How does a protein take hold of a surface that mixes oily side chains with charged ones? Nonpolar groups gain from being covered, while charged groups must be repaid for any water they lose. That is the problem posed by this largely helical site on an archaeal ribbon-helix-helix protein of the CopG family.

The target sequence: MAEGVIARVSKDIKKDIEFFAREEQTDKSQIIRELLAVGVKQKRLGYALDGYGKHELSLGKAAEMARLPLADFMEQAAKKGIPLTYSKNDLMRDFSAAG

The starting binder, a nanobody: EVQLVESGGGLVQPGGSLRLSCAASGRTSRDYAMAWFRQAPGQEREFVAGIIWRIRMKLYADSVRGRFTNSRDNSKNTLYLQMNSLRAEDTAVYYCAAIRISALGRGSPAERIAYWGQGTLVTVSS

Folding the sequences together gives this model.
């Protein structure tokens, strides 16, 4: 079930939405849905990286906040130069817990 | 499914060097953390070195730091362990192991599967 949201946007954003709707032969609502999906994903990643970097979120909780698999989140943190607190003891533990 | 085949073990004198290889199946190795473990007779298997290539992380046991180097050739999907300044205490069967990166840090139960090779024997003796 879809839910509705409403926002007023700048003239430039409206023009861009209209441009891509025409270029992709689709309606404005489809372009908006696509853009919001990308924007929300980036927003969650930003919050997760910030919280992790400030030691406010554990690695697992940060990955959950970002809605990313742990490996993908670790890669994003490494790209941003955020130190990962994953240690050799953590790796040993993960291998020991595996079946 | 991941299959791991170790090679490169053998007899070497103290102070010598060996390079172990672990050939991994498929191109999914970048989705795995990989590690070397070793087991001497009558002892528990112990961690030696690990690599999480995707995030450029290399980890070493204190007993081998500075002597062993873990590396990877992505084109051959092969993990290497360069062992220098070998000591009698390094004598063991060395195992290559892999675990999905998604299983790290308490991943889902369905992803908590580690794959192990059959091992390669390293003997350091006079």
């Amino acid at each position: 079930m879809a839910e509705g949201v409403i926002a007023r946007v700048s003239k430039d954003i409206k023009k861009d939405i209209e441009f891509f709707a025409r270029e992709e032969q689709t309606d404005k609502s489809q372009i908006i849905r696509e853009l919001l999906a990308v924007g929300v994903k980036q927003k969650r990643l930003g919050y997760a990286l910030d919280g992790y970097g400030k030691h406010e979120l554990s690695l697992g909780k940060a990955a959950e906040m970002a809605r990313l698999p742990l490996a993908d989140f670790m890669e994003q943190a490494a790209k941003k130069g955020i130190p990962l607190t994953y240690s050799k003891n953590d790796l040993m533990r993960d291998f020991s817990a595996a079946g | 499914e991941v299959q791991l085949v170790e090679s490169g073990g053998g007899l070497v004198q103290p102070g010598g060097s060996l390079r172990l290889s672990c050939a991994a199946s498929g191109r999914t190795s970048r989705d795995y953390a990989m590690a070397w473990f070793r087991q001497a007779p009558g002892q528990e298997r112990e961690f030696v070195a690990g690599i999480i290539w995707r995030i450029r992380m290399k980890l070493y046991a204190d007993s081998v730091r500075g002597r062993f180097t873990n590396s990877r050739d992505n084109s051959k999907n092969t993990l290497y362990l360069q062992m220098n300044s070998l000591r009698a205490e390094d004598t063991a069967v060395y195992y290559c192991a892999a675990i999905r990166i998604s299983a790290l840090g308490r991943g889902s139960p369905a992803e908590r599967i580690a794959y192990w090779g059959q091992g390669t024997l390293v003997t350091v003796s006079s």

Numbering runs sequentially along each chain, without antibody conventions. All structures and binding effects here are computed, and only experiments could confirm them. Each variant is built on the best design so far, the incumbent, and compared with it.

Does a variant with A97E, A103K and A114I bind more tightly than the starting design? In the binder's CDR3 loop, A97 and A114 rest against target F95, while A103 has no lasting contact. No, it is predicted to bind less tightly, and no reliable pose emerges. A charge or extra bulk beside that aromatic ring may be costly, but the swaps cannot be judged separately.

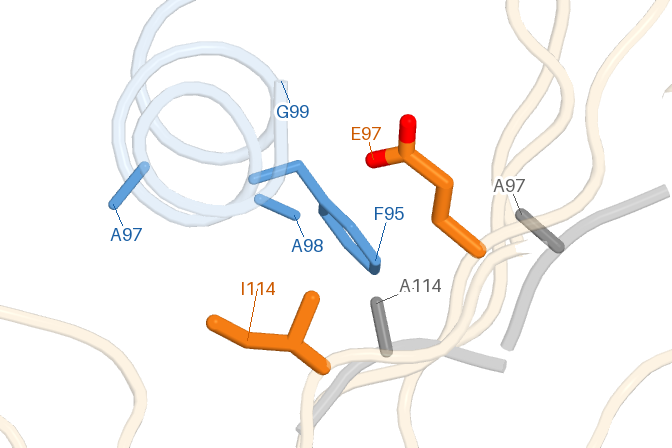
A114I and A97E near target F95 and A98, with old side chains in gray, new ones in orange and target residues in blue. In every panel, a dashed line is a polar contact in that particular model; the discussion ignores those that don't recur across predictions.

Would I99N, A103S and R112L, all in CDR3, disrupt binding? Binder I99 lies against target F95 and A98, A103 is free, and R112 makes a backbone hydrogen bond with target G99. Yes, binding is predicted to suffer, and the complex cannot be modelled with confidence. One suspect is the polar asparagine, which replaces a hydrocarbon contact with F95.

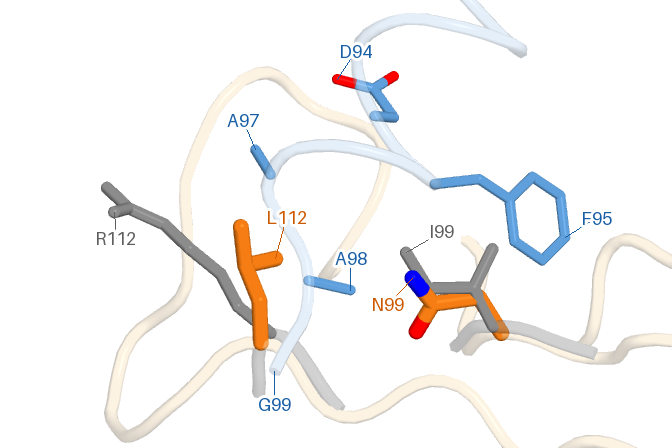
I99N and R112L, overlaid on the earlier pose, near target F95, A98 and G99.

How would G50E, I113Q and A114V change engagement? G50 in CDR2 grazes target L91, I113 in CDR3 brushes target A98 and G99, and A114 meets target F95. Predicted engagement weakens, with no dependable pose. Glutamate may be hard to fit beside a leucine, though nothing isolates its effect.

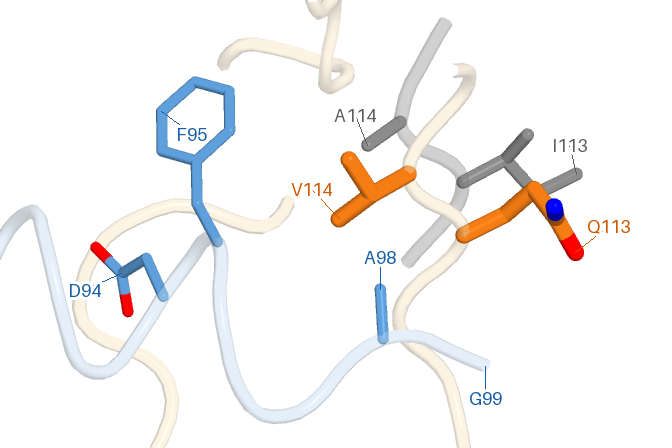
A114V and I113Q near target F95, A98 and G99.

Would A35E, L59R and I99V hurt the grip? Binder A35, in CDR1, and I99 both touch target F95, while binder L59, in CDR2, lies along target S87, K88 and L91. Yes, the modelled grip weakens, and the binder's placement becomes uncertain. Acid beside a phenylalanine, arginine beside a lysine and a shorter side chain at 99 are all plausible costs.

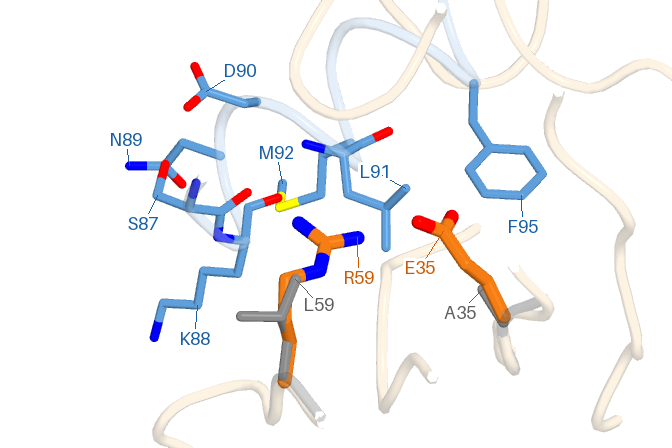
L59R and A35E, overlaid on the earlier pose, near target K88, L91 and F95.

Does R30D, reversing a CDR1 charge that only skims target E75, make binding tighter? No, it is predicted to bind about as tightly. The aspartate finds no steady partner, and binder R112 now leans on target A98. Position 30 apparently contributes little in this setting, and the starting design stays.

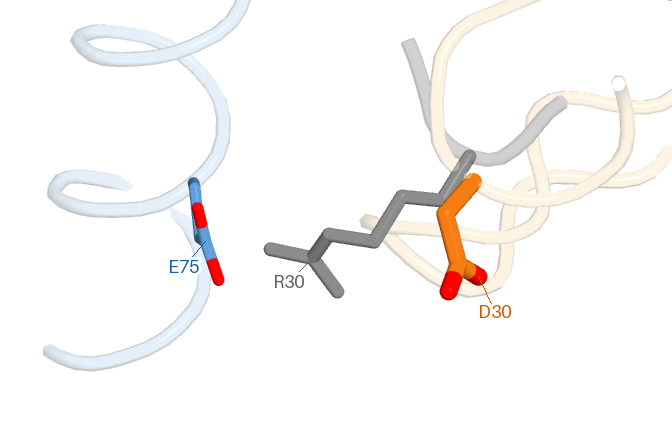
R30D near target E75.

Would T28I, R56G and G105L disrupt binding? T28 in CDR1 and R56 in CDR2 have no regular partners, while G105 in CDR3 hydrogen-bonds through its backbone to target D94. No, they enhance predicted binding, and this variant becomes the incumbent. L105 keeps that bond and adds packing against target L59 and Y86, while binder I101 reaches target L70. Since I28 and G56 remain out of contact, leucine covering nonpolar surface is the likeliest explanation, though it is not tested alone.

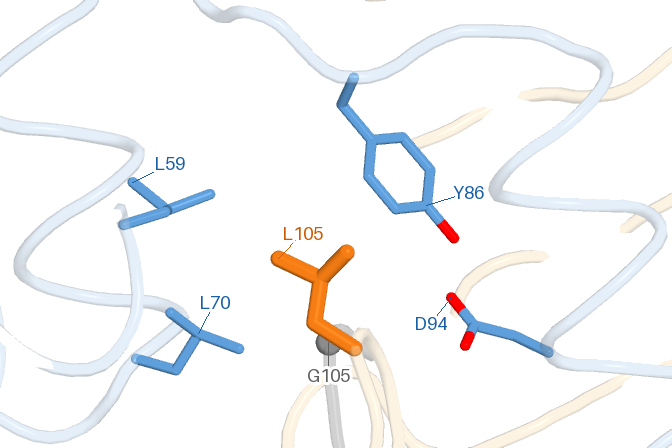
G105L among target L59, L70, Y86 and D94.

How would R54Y, I101Y and L104W change engagement? R54 in CDR2 touches target A71 and forms salt bridges with D72 and E75. In CDR3, I101 meets target L70 and A71, and L104 meets target Y86 and D94. Engagement is computed to weaken, leaving no trustworthy pose. These large rings may crowd an interface that is already closely fitted.

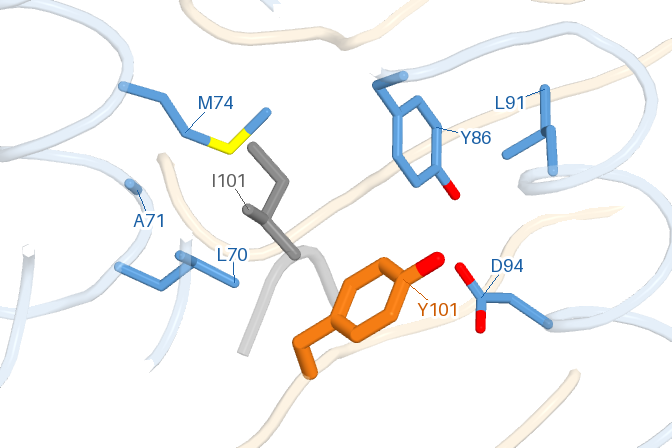
I101Y, overlaid on the earlier pose, near target L70, A71 and M74.

Would D31N, I99V and I113A hurt the grip? D31 in CDR1 just reaches target A71, I99 presses on target F95, and I113 lightly touches target A98 and G99. Yes, predicted binding falls sharply, and no convincing pose is found. Trimming both isoleucines may leave gaps around the target's last helix.

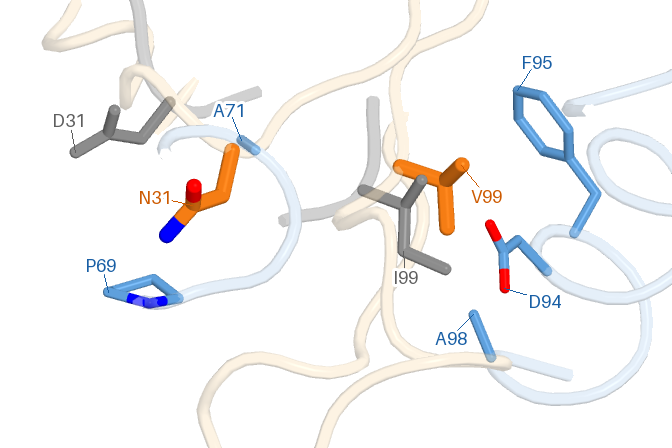
I99V and D31N near target A71, F95 and A98.

Does a variant with G50R, R54Y and L59F bind more tightly? Within CDR2, G50 skims target L91, R54 pairs with target D72 and E75, and L59 lines target S87, K88 and L91. No, it is predicted to bind far less tightly, without a settled pose. Arginine may not fit where glycine sat, but any of the swaps could contribute.

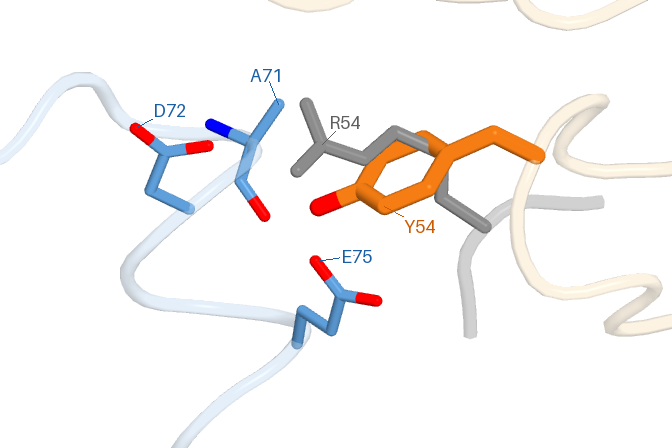
R54Y, overlaid on the earlier pose, near target A71, D72 and E75.

Would I99V alone, shortening a CDR3 side chain that rests on target F95, disrupt binding? Yes, predicted binding is disrupted, and the pose becomes unreliable. Valine has just one carbon fewer, so isoleucine's reach seems to matter. This swap could account for part of the losses in the earlier variants that carry it.

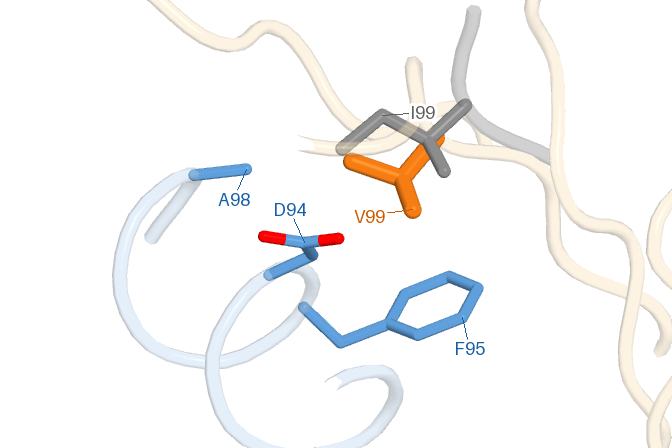
I99V near target D94, F95 and A98.

How would D31N alone change engagement, given this CDR1 aspartate's faint contact with target A71? It leaves predicted engagement essentially unchanged, and the incumbent stays. Asparagine makes no lasting contact. The earlier steep drop therefore probably owes more to I99V, with I113A perhaps adding to it.

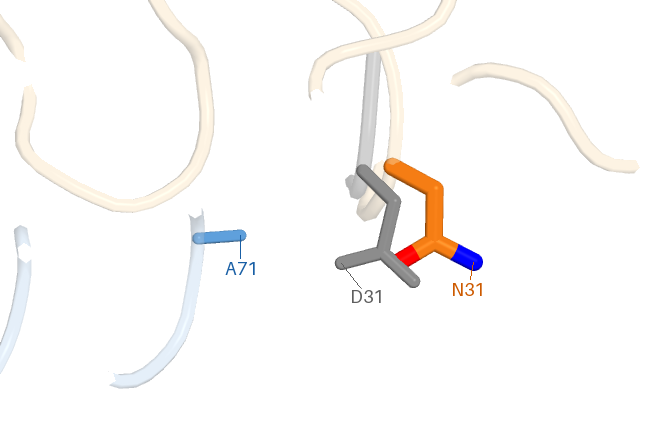
D31N near target A71.

Would A33I, L59F and A114V hurt the grip? A33 in CDR1 barely reaches target L91 and F95, binder L59 lies along target S87, K88 and L91, and A114 touches target F95. No, they improve the predicted grip, giving a new incumbent. I33 fits against target Y86, L91 and F95, F59 adds Y86, and V114 adds A98. Neighbours adjust too: binder Y60 hydrogen-bonds through its backbone to target K88, while binder M57 lets go of Y86.

Fuller coverage of the nonpolar patch probably helps, though the credit cannot be divided. L59F and A114V both appear in earlier losers, so a group's failure need not condemn each member.

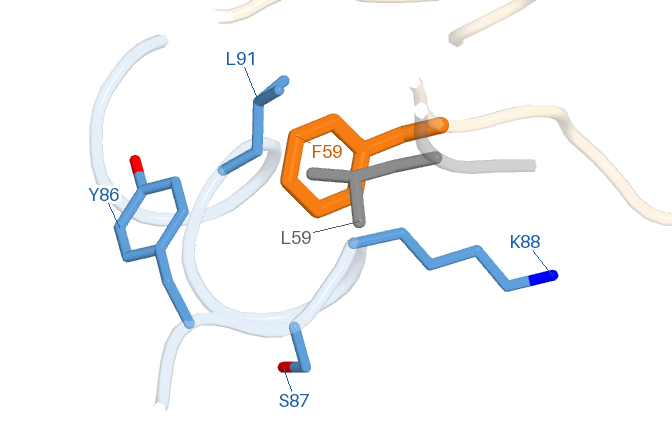
L59F beside target Y86, S87, K88 and L91.

Does a variant with R54F, F59E and A97Y bind more tightly? R54 meets target A71, D72 and E75, F59 covers target Y86 through K88 and L91, and binder A97 sits against target F95. No, far less tightly by prediction, with no credible pose. Glutamate may forfeit the phenylalanine's packing, and tyrosine may be too large for the alanine's space.

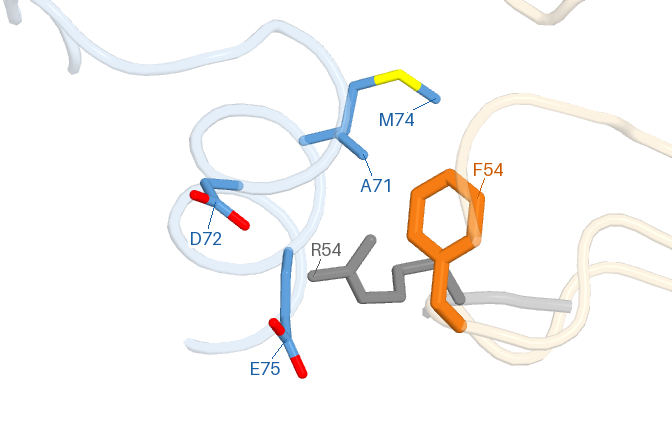
R54F near target A71, D72 and E75.

Would I101A, L104I and R112Y disrupt binding? In CDR3, I101 now contacts target A71 and M74, L104 nestles against target M74, L84 and Y86, and R112 touches target A98 while forming a salt bridge with D94. Yes, predicted binding is badly disrupted, and the pose is left in doubt. Lost bulk, altered branching and a removed charge are all possible causes.

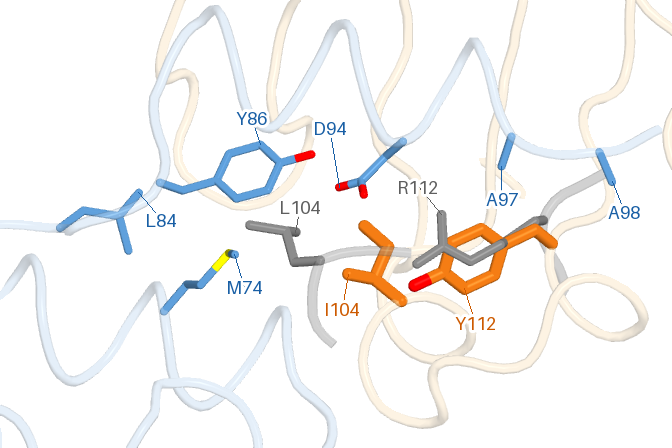
L104I and R112Y near target M74, L84, Y86 and D94.

How would L104K change engagement, replacing the CDR3 leucine held by target M74, L84 and Y86? It greatly weakens predicted engagement. Lysine keeps no steady contact, and binder R106 loses its salt bridge with target D94, along with its unfavorable closeness to R93. This pocket seems to need an uncharged occupant. Variants carrying tryptophan or isoleucine here also lose, so shape may matter too, though those include other swaps.

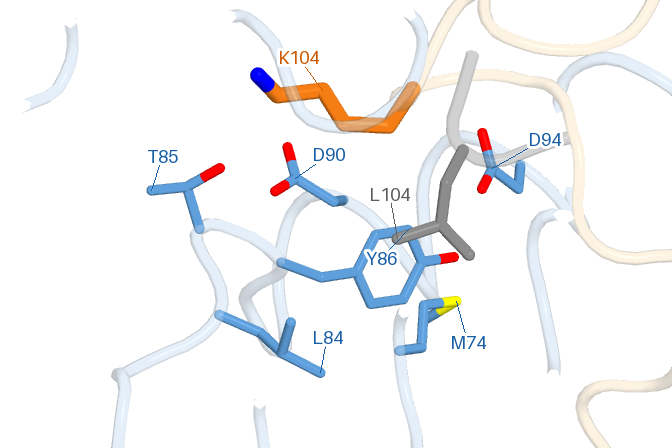
L104K near target M74, L84 and Y86.

Would R54T hurt the grip, removing the CDR2 arginine that lies on target A71 and forms salt bridges with D72 and E75? No, predicted binding improves, and this variant becomes the incumbent. Threonine packs against A71 and hydrogen-bonds to its backbone. Binder R30 takes over the salt bridges with D72 and E75, and I101 regains contact with target L70. A small polar residue seems to suit this spot, perhaps leaving room for R30 that the aromatic replacements would not.

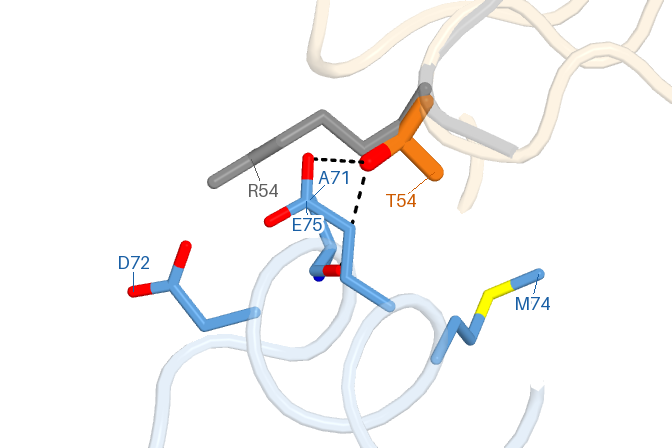
R54T near target A71, D72 and E75.

Does L105Y, replacing the CDR3 leucine that now touches target L59, G60 and L70, tighten binding? No, it is predicted to bind less tightly. Tyrosine keeps G60 and L70 but loses target L59. Elsewhere, binder T54 gains contact with target M74 and R112 a backbone hydrogen bond with target G99, evidently without making up the loss. A flat ring may fit this hollow less well than leucine does.

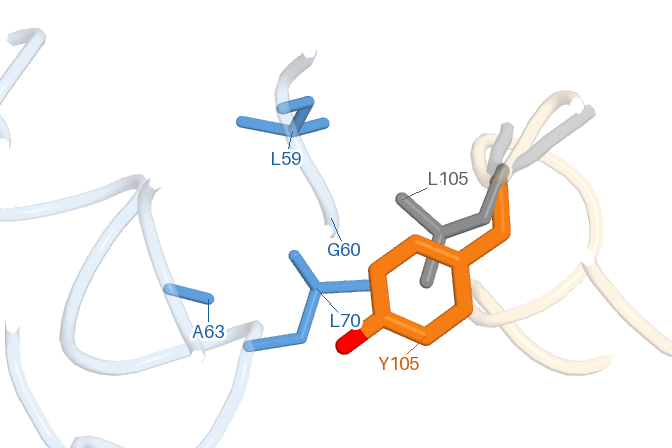
L105Y near target L59, G60 and L70.

The best design overall is therefore the R54T variant, which also carries T28I, A33I, R56G, L59F, G105L and A114V. It is predicted to bind far better than the start, with moderate confidence in the modelled interface.

Its sequence: EVQLVESGGGLVQPGGSLRLSCAASGRISRDYIMAWFRQAPGQEREFVAGIIWTIGMKFYADSVRGRFTNSRDNSKNTLYLQMNSLRAEDTAVYYCAAIRISALLRGSPAERIVYWGQGTLVTVSS

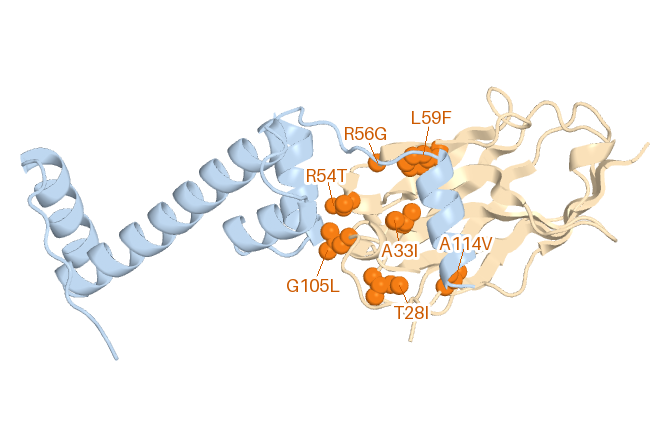
The final complex, with the target in pale blue, the binder in pale orange and side chains that differ from the start as orange spheres.

What, then, does this target want? The predictions favor closely fitted nonpolar side chains over two patches. Around target Y86, L91 and F95, they favor isoleucine at binder 99 and, as a group, I33, F59 and V114, supported by framework F37 and F47 and the alanines at 35 and 97. Across target L59, L70, M74 and L84, they favor leucines at binder 104 and 105, with I101 alongside. At the acidic edge, they favor threonine at binder 54, with R30 pairing with target D72 and E75, while binder D62 pairs with target K88.

The clearest things to avoid are shortening binder 99, putting lysine at 104 and putting tyrosine at 105. With less certainty, since these swaps come only in groups, the predictions also disfavor charged or bulky residues at binder 35, 50 and 97, charges at 59 and aromatic rings at 54.